# Nanobody design against a ParB/Sulfiredoxin domain-containing protein

The target is a ParB/Sulfiredoxin domain-containing protein from unclassified Candidatus Altiarchaeales.

Target sequence: MVGERKMKTKKDYIPSPEHFKNLTIFREYPGAFIPKDKVPIDKIKISKKHLDFPNPVDEEEVSYIVNDFCLEGWEPIMIDKDYFLTDGQHRLEAAKRIGLKYIDVIIDNTEQFIQK

Starting nanobody, numbered sequentially along the chain: EVQLQASGGGFVQPGGSLRLSCAASGYTRIPLVMGWFRQAPGKEREFVSAINVVGSGSTYYADSVKGRFTISRDNSKNTVYLQMNSLRAEDTATYYCAPSHKLLGPYYPEEYDYWGQGTQVTVSS

Predicted complex (target, then binder):
């Protein structure tokens, strides 16, 4: 068993590039998508509805992110206001395997936005 | 008002290709998912493909189209495409695109907010 002290790096947090936090659709709907940096991973919940999807975490995709890490693709995950994961299951799992304690998120606040 | 325009349908021989486009505007709720469904005469509307238009851009496919169809989006044009390759007679249907304001449940037609007129795809020799 490889001990924690033999890990390549002991980073707690890898910031997502800023351009992912200011996408065109986010600017079109101010306040509907709320970036929040450095959210504790242990506060993020996974609902039963998300677990029941026929698109579960793919081990190969997670391993690819971990072993061939690319900052250019390190997008924030999405959660709702109650901290339930809504998008980004592979990156969340990869973050846990890397040993991160924090991850950047976009909070989905769109339930309060109805346009005419 | 909501406007959904699915286009790109047509007649094609088996083994051929078509590219469908879906342009949408006037949403009452912010669209988070765009989905493609199809319906042949006498059959129920069935899921084909979907894409999250925010976040990671996760894609979803029905088993019957995996490896042959590719869904994509153009963030600058608010347009979603369905590239349909290796077409077969059983792919003949009216293809509909629809937006959803929910990220979870892309396979379920009841999660989609509006339905347009669709575009006809006919695969025949």
């Amino acid at each position: 068993m490889v001990g924690e002290r033999k890990m390549k790096t002991k980073k707690d947090y890898i910031p997502s590039p800023e351009h992912f936090k200011n996408l065109t659709i986010f600017r079109e709907y101010p306040g509907a998508f709320i970036p929040k940096d450095k959210v504790p991973i242990d506060k993020i919940k996974i609902s039963k509805k998300h677990l029941d999807f026929p698109n579960p975490v793919d081990e190969e995709e997670v391993s690819y992110i971990v072993n061939d890490f690319c900052l250019e693709g390190w997008e924030p995950i999405m959660i709702d206001k109650d901290y339930f994961l809504t998008d980004g299951q592979h990156r969340l799992e990869a973050a846990k395997r890397i040993g991160l304690k924090y991850i950047d998120v976009i909070i989905d606040n769109t339930e309060q936005f109805i346009q005419k | 008002e909501v406007q959904l325009q699915a286009s790109g349908g047509g007649f094609v021989q088996p083994g051929g290709s078509l590219r469908l486009s879906c342009a949408a505007s006037g949403y009452t709720r912010i669209p988070l998912v765009m989905g493609w469904f199809r319906q042949a005469p006498g059959k129920e509307r069935e899921f084909v493909s979907a894409i999250n238009v925010v976040g990671s851009g996760s894609t979803y496919y029905a088993d019957s189209v995996k490896g042959r169809f590719t869904i994509s989006r153009d963030n600058s044009k608010n347009t979603v495409y369905l590239q349909m390759n290796s077409l077969r007679a059983e792919d003949t249907a009216t293809y509909y695109c629809a937006p959803s304001h929910k990220l979870l449940g892309p396979y379920y037609p009841e999660e989609y907010d509006y339905w347009g007129q669709g575009t006809q795809v006919t695969v025949s020799s």

All structures and outcomes here are model predictions, and none was checked by experiment.

## Trial 1: L103M/P109E

L103M/P109E, both in CDR3, increased predicted affinity and gave the new running best. Methionine kept the leucine's contacts with target M78 and T86, and its longer, flexible side chain also reached target D87. Position 109 made no lasting contact with either residue, although an indirect contribution remained possible.

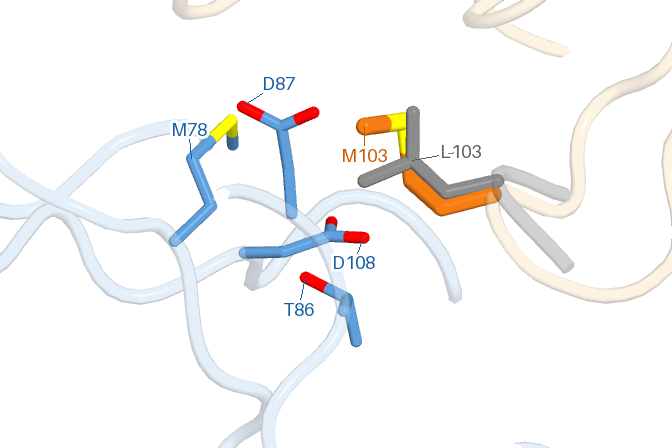
L103M beside target M78, T86, D87 and D108, with the old side chain gray, the new one orange and target residues blue. Dashes in these pictures mark polar contacts in a single prediction; the description keeps to bonds found in a majority of the models.

## Trial 2: V54F/L104G

The variant with V54F in CDR2 and L104G in CDR3 ranked far worse and could not be placed reliably on the target. Valine had rested against target F33 and M78, and leucine against target H50 and T86. Phenylalanine may have crowded the first site, or glycine left the second empty.

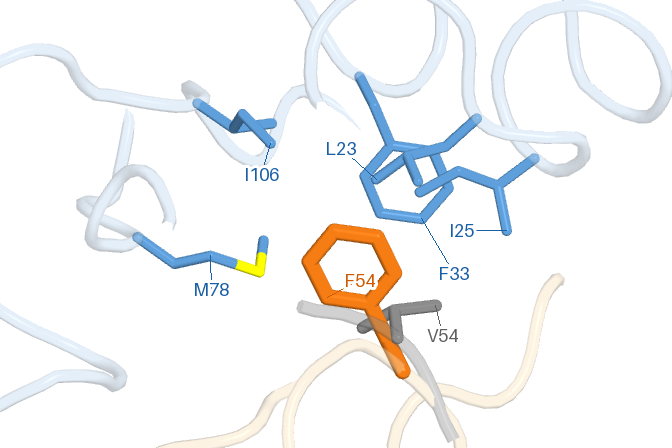
V54F with target L23, I25, F33, M78 and I106.

## Trial 3: R29S/L32K

Changing CDR1 by R29S/L32K produced a much poorer predicted binder, with no dependable binding geometry. The arginine had only grazed target E111 and F113, while the leucine lay against target F33. Putting a charge at that nonpolar contact could have been costly, but the two changes were not separated.

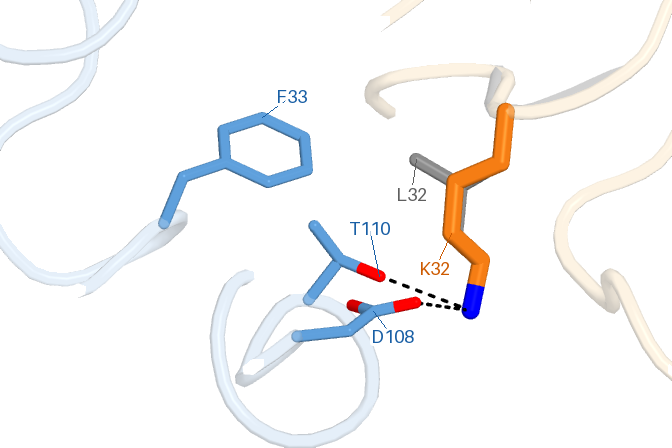
L32K near target F33, D108 and T110.

## Trial 4: Y108W

Y108W in CDR3 left predicted affinity about the same and was not kept. Tyrosine had brushed target D52, whereas the larger tryptophan leaned on target P54. Binder Y60 meanwhile lost its contact with target F53, so the gain and loss may have cancelled.

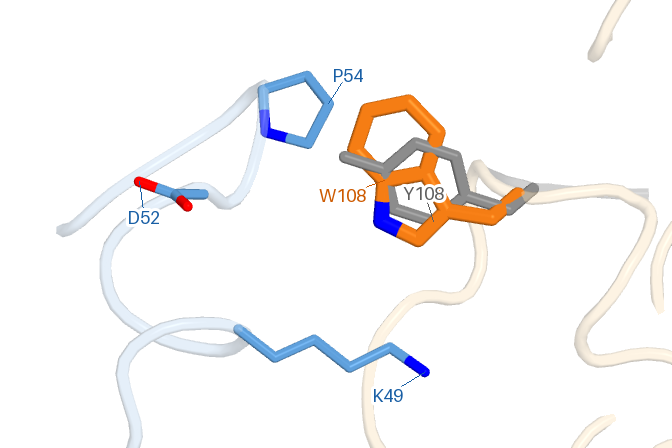
Y108W alongside target K49, D52 and P54.

## Trial 5: I30L/L32F

With I30L/L32F in CDR1, predicted affinity fell sharply and the modelled complex became uncertain. Isoleucine had fitted against target Y29, T110 and F113, and leucine against target F33. Both replacements were still hydrophobic, which suggested that shape mattered at one or both positions.

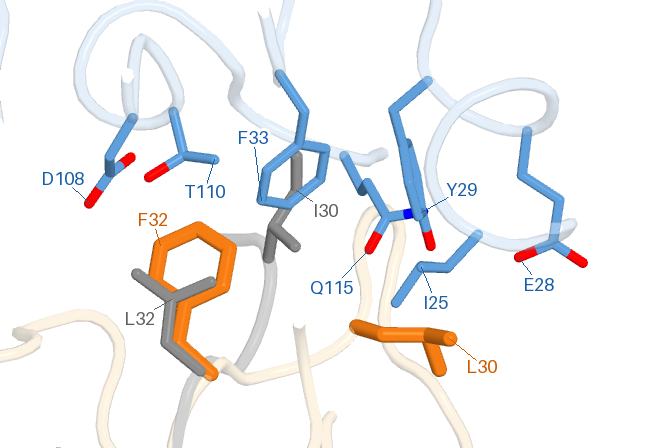
I30L/L32F laid onto the earlier design's pose, with target I25, E28, Y29, F33, D108, T110 and Q115.

## Trial 6: L104D/P106V

The CDR3 pair L104D/P106V ranked worse than the running best. Aspartate gave up the leucine's packing against target H50 and T86, only skimming target K49, H50 and F53. Valine touched target F53 more lightly than proline had. In CDR2, binder V54 lost target M78, and binder S56 lost hydrogen bonds to target D87 and R91. Removing the rigid proline may have unsettled the wider interface.

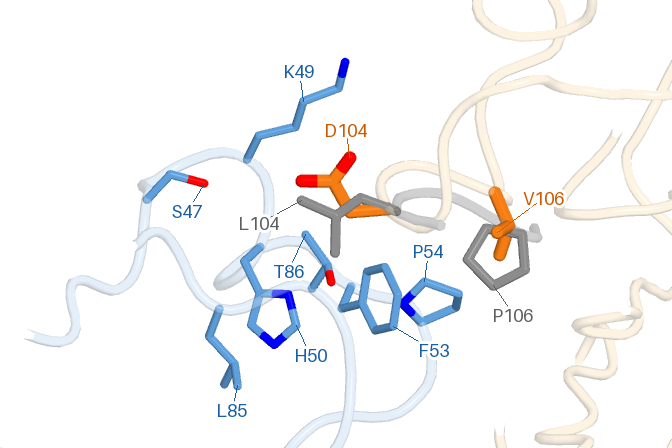
L104D/P106V with target S47, K49, H50, F53, P54, L85 and T86.

## Trial 7: G55L/Y107F

G55L in CDR2 with Y107F in CDR3 ranked about level with the running best, which stayed in place. Leucine settled against target M78, which glycine had hardly reached, and phenylalanine added target F53 to the tyrosine's contact with target P54. Binder S56 traded its hydrogen bonds with target D87 and R91 for bonding to target E75, perhaps offsetting the extra packing.

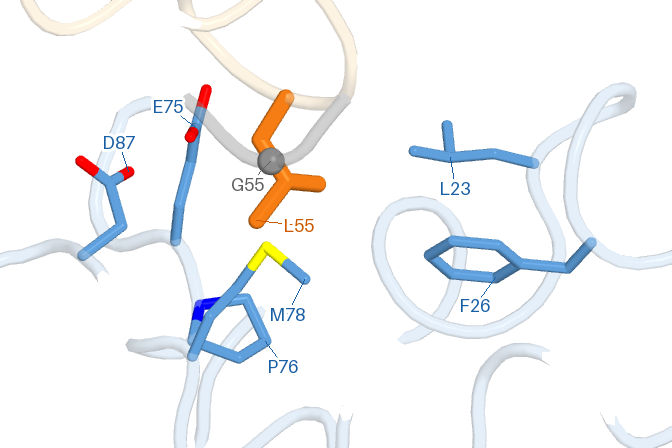
G55L among target L23, F26, E75, P76, M78 and D87.

## Trial 8: L104D/Y107G

L104D/Y107G in CDR3 made a better predicted binder and became the running best. Position 104 moved from target H50 and T86 to target K49, whose positive charge suited an aspartate. Glycine gave up the tyrosine's contact with target P54 and only brushed target F53. Since L104D also featured in trial 6, its effect seemed to depend on the surrounding loop, which here kept P106 and gained a flexible glycine.

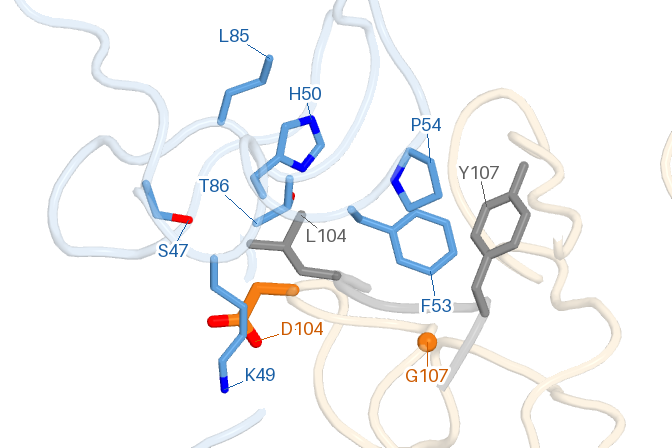
L104D/Y107G with target S47, K49, H50, F53, P54, L85 and T86.

## Trial 9: G55R

Predicted affinity decreased with G55R in CDR2. Where glycine had lightly touched target E75, M78 and D87, arginine formed a salt bridge with target E75, and binder D104 gained a hydrogen bond to target S47. However, binder S56 lost hydrogen bonds to target D87 and R91. As with leucine in trial 7, a side chain at 55 appeared to disturb its neighbor, though similar losses had brought no net penalty there.

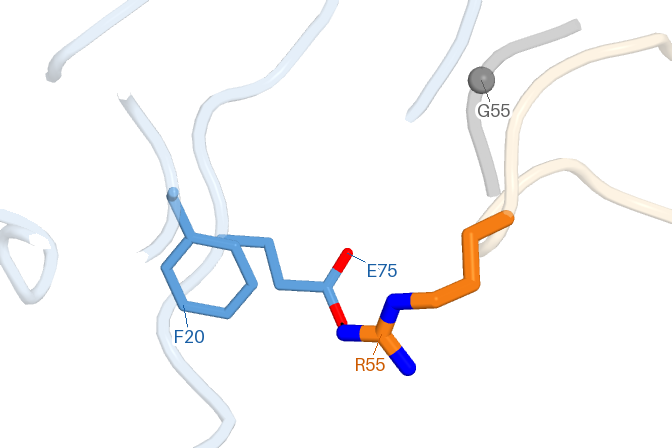
G55R near target F20 and E75, with the old binder laid onto the new pose.

## Trial 10: L32Q

L32Q in CDR1 yielded a poorer predicted binder. Glutamine hydrogen-bonded to target D108 and T110 in place of the leucine's contact with target F33, and binder R29 gained a backbone hydrogen bond to target Q115. Polar groups must shed water to make such bonds, so these probably did not repay the lost hydrophobic contact.

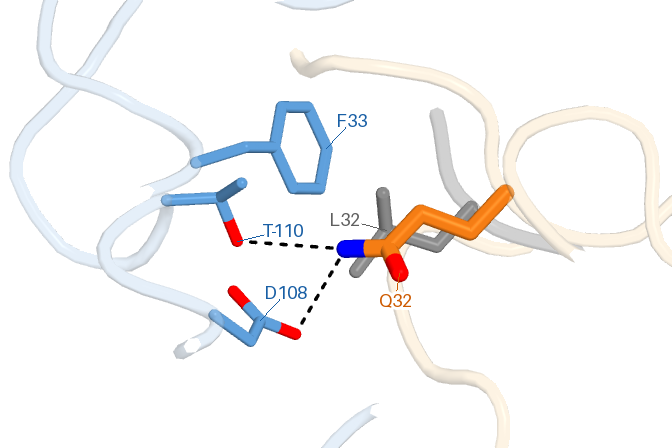
L32Q beside target F33, D108 and T110.

## Trial 11: R29T/G107S

R29T in CDR1 together with G107S in CDR3 ranked far worse, leaving the binder's position unresolved. Arginine had made only glancing contact with target E111, F113, I114 and Q115, as had glycine with target F53. Such light contacts did not explain so large a drop.

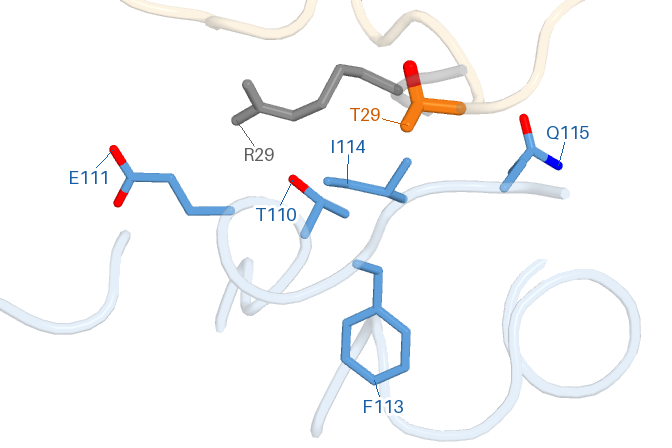
R29T laid onto the earlier design's pose, with target T110, E111, F113, I114 and Q115.

## Trial 12: T28A/L32Y

T28A/L32Y in CDR1 greatly decreased predicted affinity, and no trustworthy complex emerged. Threonine had touched target K116 and shared a backbone hydrogen bond with target Q115, a bond that alanine could in principle retain. Tyrosine may have been too bulky for the leucine's place against target F33, but its effect was not isolated.

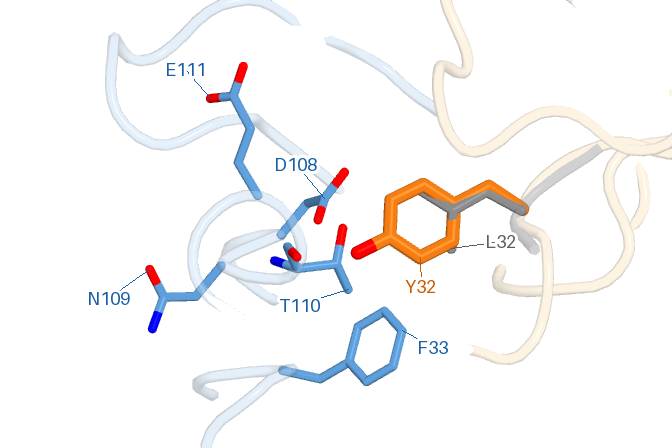
L32Y laid onto the earlier design's pose, with target F33, D108, N109, T110 and E111.

## Trial 13: S58Y/K102R

S58Y in CDR2 and K102R in CDR3 together ranked better and were carried forward. Serine had hydrogen-bonded to target D87. Tyrosine instead reached helical target residues, lying against E61 and H90 and hydrogen-bonding to E61. Neither lysine nor arginine at 102 engaged the target consistently, making the tyrosine the likelier, though unproven, source of the gain.

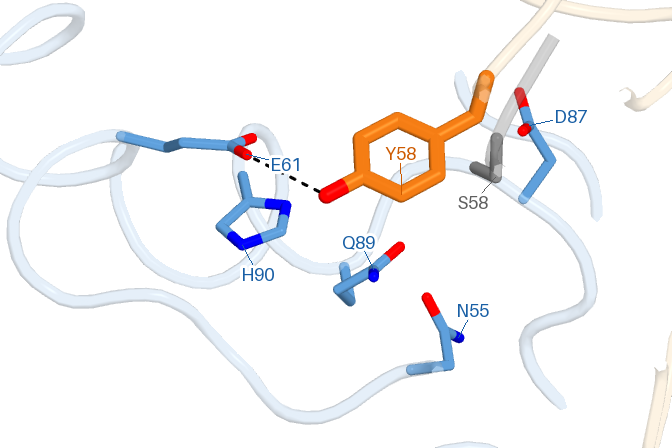
S58Y with target N55, E61, D87, Q89 and H90.

## Trial 14: R29I

R29I in CDR1 was a much poorer predicted binder. Unlike the loosely touching arginine, isoleucine nestled against target Y29, T110, F113 and I114, and binder H101 also gained target I114. Yet binder I30 lost target T110 and F113, and binder T28 lost its backbone hydrogen bond to target Q115. The new isoleucine apparently competed for its neighbor's site and shifted the loop.

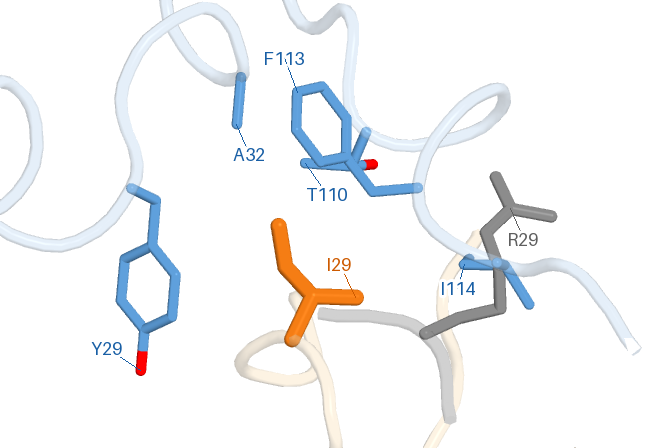
R29I with target Y29, A32, T110, F113 and I114, the old binder laid onto the new pose.

## Trial 15: V53G/D104G

Combining V53G in CDR2 with D104G in CDR3 cut predicted affinity steeply, and the model found no convincing placement. Aspartate had lain against target K49 and H50 and hydrogen-bonded to H50, while valine had no persistent target contact. As in trial 2, glycine at 104 may have removed needed support, although V53G could also have loosened CDR2.

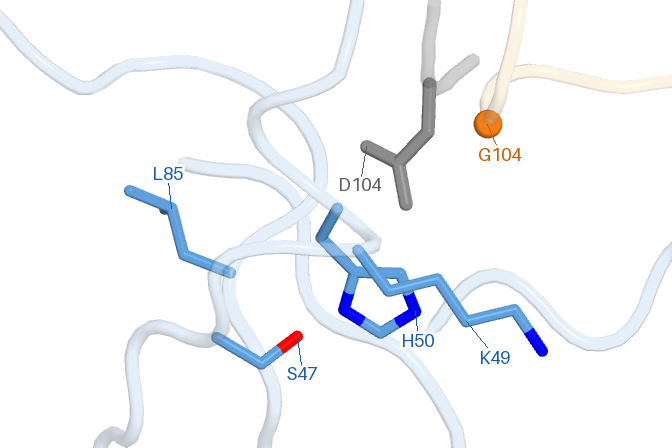
D104G near target S47, K49, H50 and L85.

## Trial 16: Y27V/S56K

Y27V in CDR1 plus S56K in CDR2 ranked far worse, with an uncertain binding mode. Tyrosine had only grazed target Q115, but serine had hydrogen-bonded to target E75 and D87 through its backbone and to target D87 and R91 through its hydroxyl. A long, positive lysine was probably a poor substitute beside that arginine, though Y27V may have contributed.

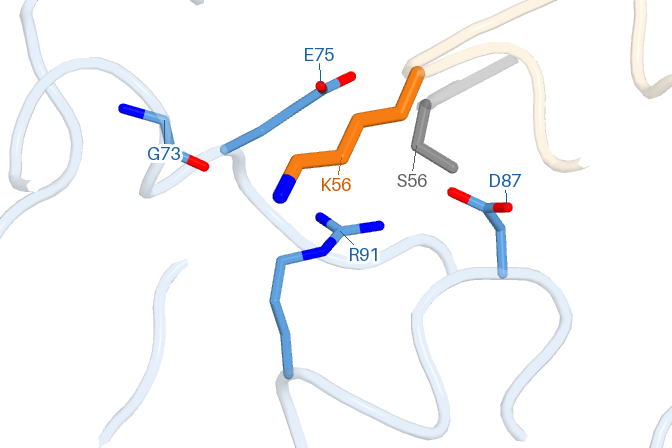
S56K laid onto the earlier design's pose, with target G73, E75, D87 and R91.

## Trial 17: V54L/Y108P

V54L in CDR2 with Y108P in CDR3 gave a far poorer predicted binder that could not be positioned with confidence. Valine had sat against target F33 and M78, and tyrosine had skimmed target D52 and F53. Leucine may have overfilled the valine's site, echoing trial 2, or proline may have distorted CDR3.

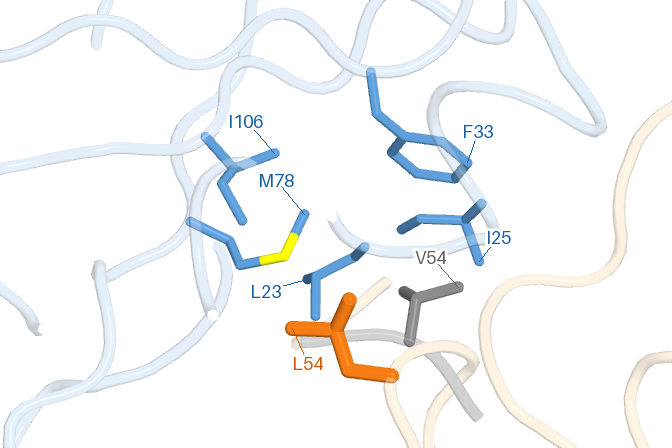
V54L among target L23, I25, F33, M78 and I106.

## Trial 18: G105N

Predicted affinity increased with G105N in CDR3, and the change was kept. Glycine had scarcely touched target K49. Asparagine rested against it and hydrogen-bonded to the backbone of target K49, D52 and F53. Binder D104 gained a hydrogen bond to target S47 and a backbone one to target H50, while binder R29 closed onto target I114. The amide seemed well matched to this stretch of exposed target backbone.

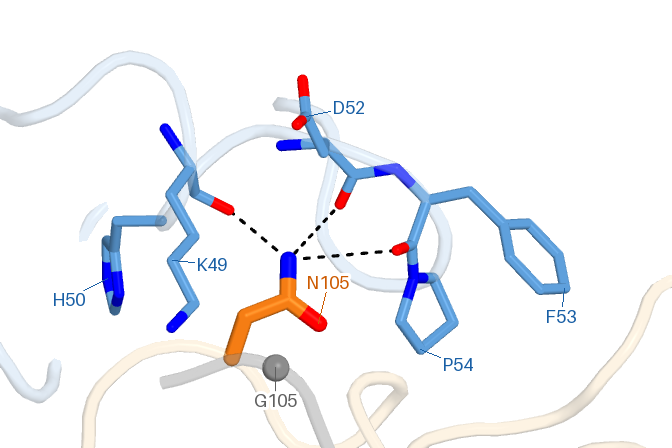
G105N with target K49, H50, D52, F53 and P54.

## The final design

The best design overall carried S58Y/K102R/L103M/L104D/G105N/G107 as its contact-loop substitutions, the last arising from Y107G, along with P109E. It ranked far better than the start and had a confidently predicted interface.

Final sequence: EVQLQASGGGFVQPGGSLRLSCAASGYTRIPLVMGWFRQAPGKEREFVSAINVVGSGYTYYADSVKGRFTISRDNSKNTVYLQMNSLRAEDTATYYCAPSHRMDNPGYEEEYDYWGQGTQVTVSS

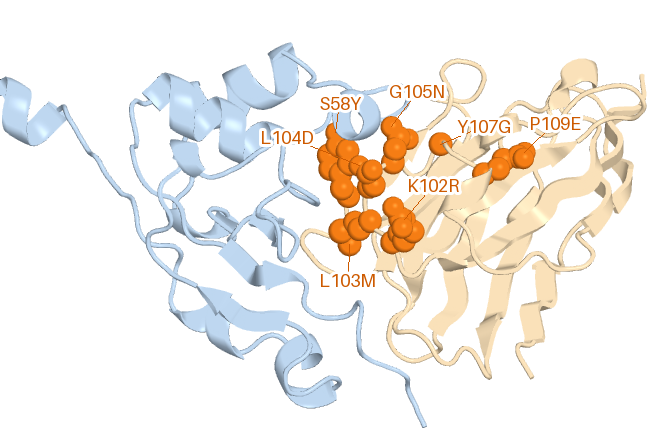
The final complex, with the target pale blue, the binder pale orange and side chains that differ from the start as orange spheres.

## What the predictions favored

In CDR1, the predictions favored I30 against target Y29, T110 and F113, L32 against target F33, and the T28 backbone bonded to target Q115. Every variant that replaced binder R29 or L32 ranked lower, with R29I and L32Q tested alone.

In CDR2, they favored compact V54 against target F33 and M78, small G55, polar N52 and S56 bonding to target D87, and aromatic Y58 reaching target E61 and H90.

In CDR3, they favored M103 against target T86 and D87, then polar D104 and N105 along the target segment from S47 to F53, followed by P106 against target P54 and a flexible G107. Binder E111 paired with target K49, while binder R102 ended up near that same positive charge and had no demonstrated benefit.

The changes to avoid, judging partly from paired trials, were larger residues at binder 54, glycine at 104 and lysine at 56. Added contacts tended not to help in the predictions when they displaced existing packing or hydrogen bonds.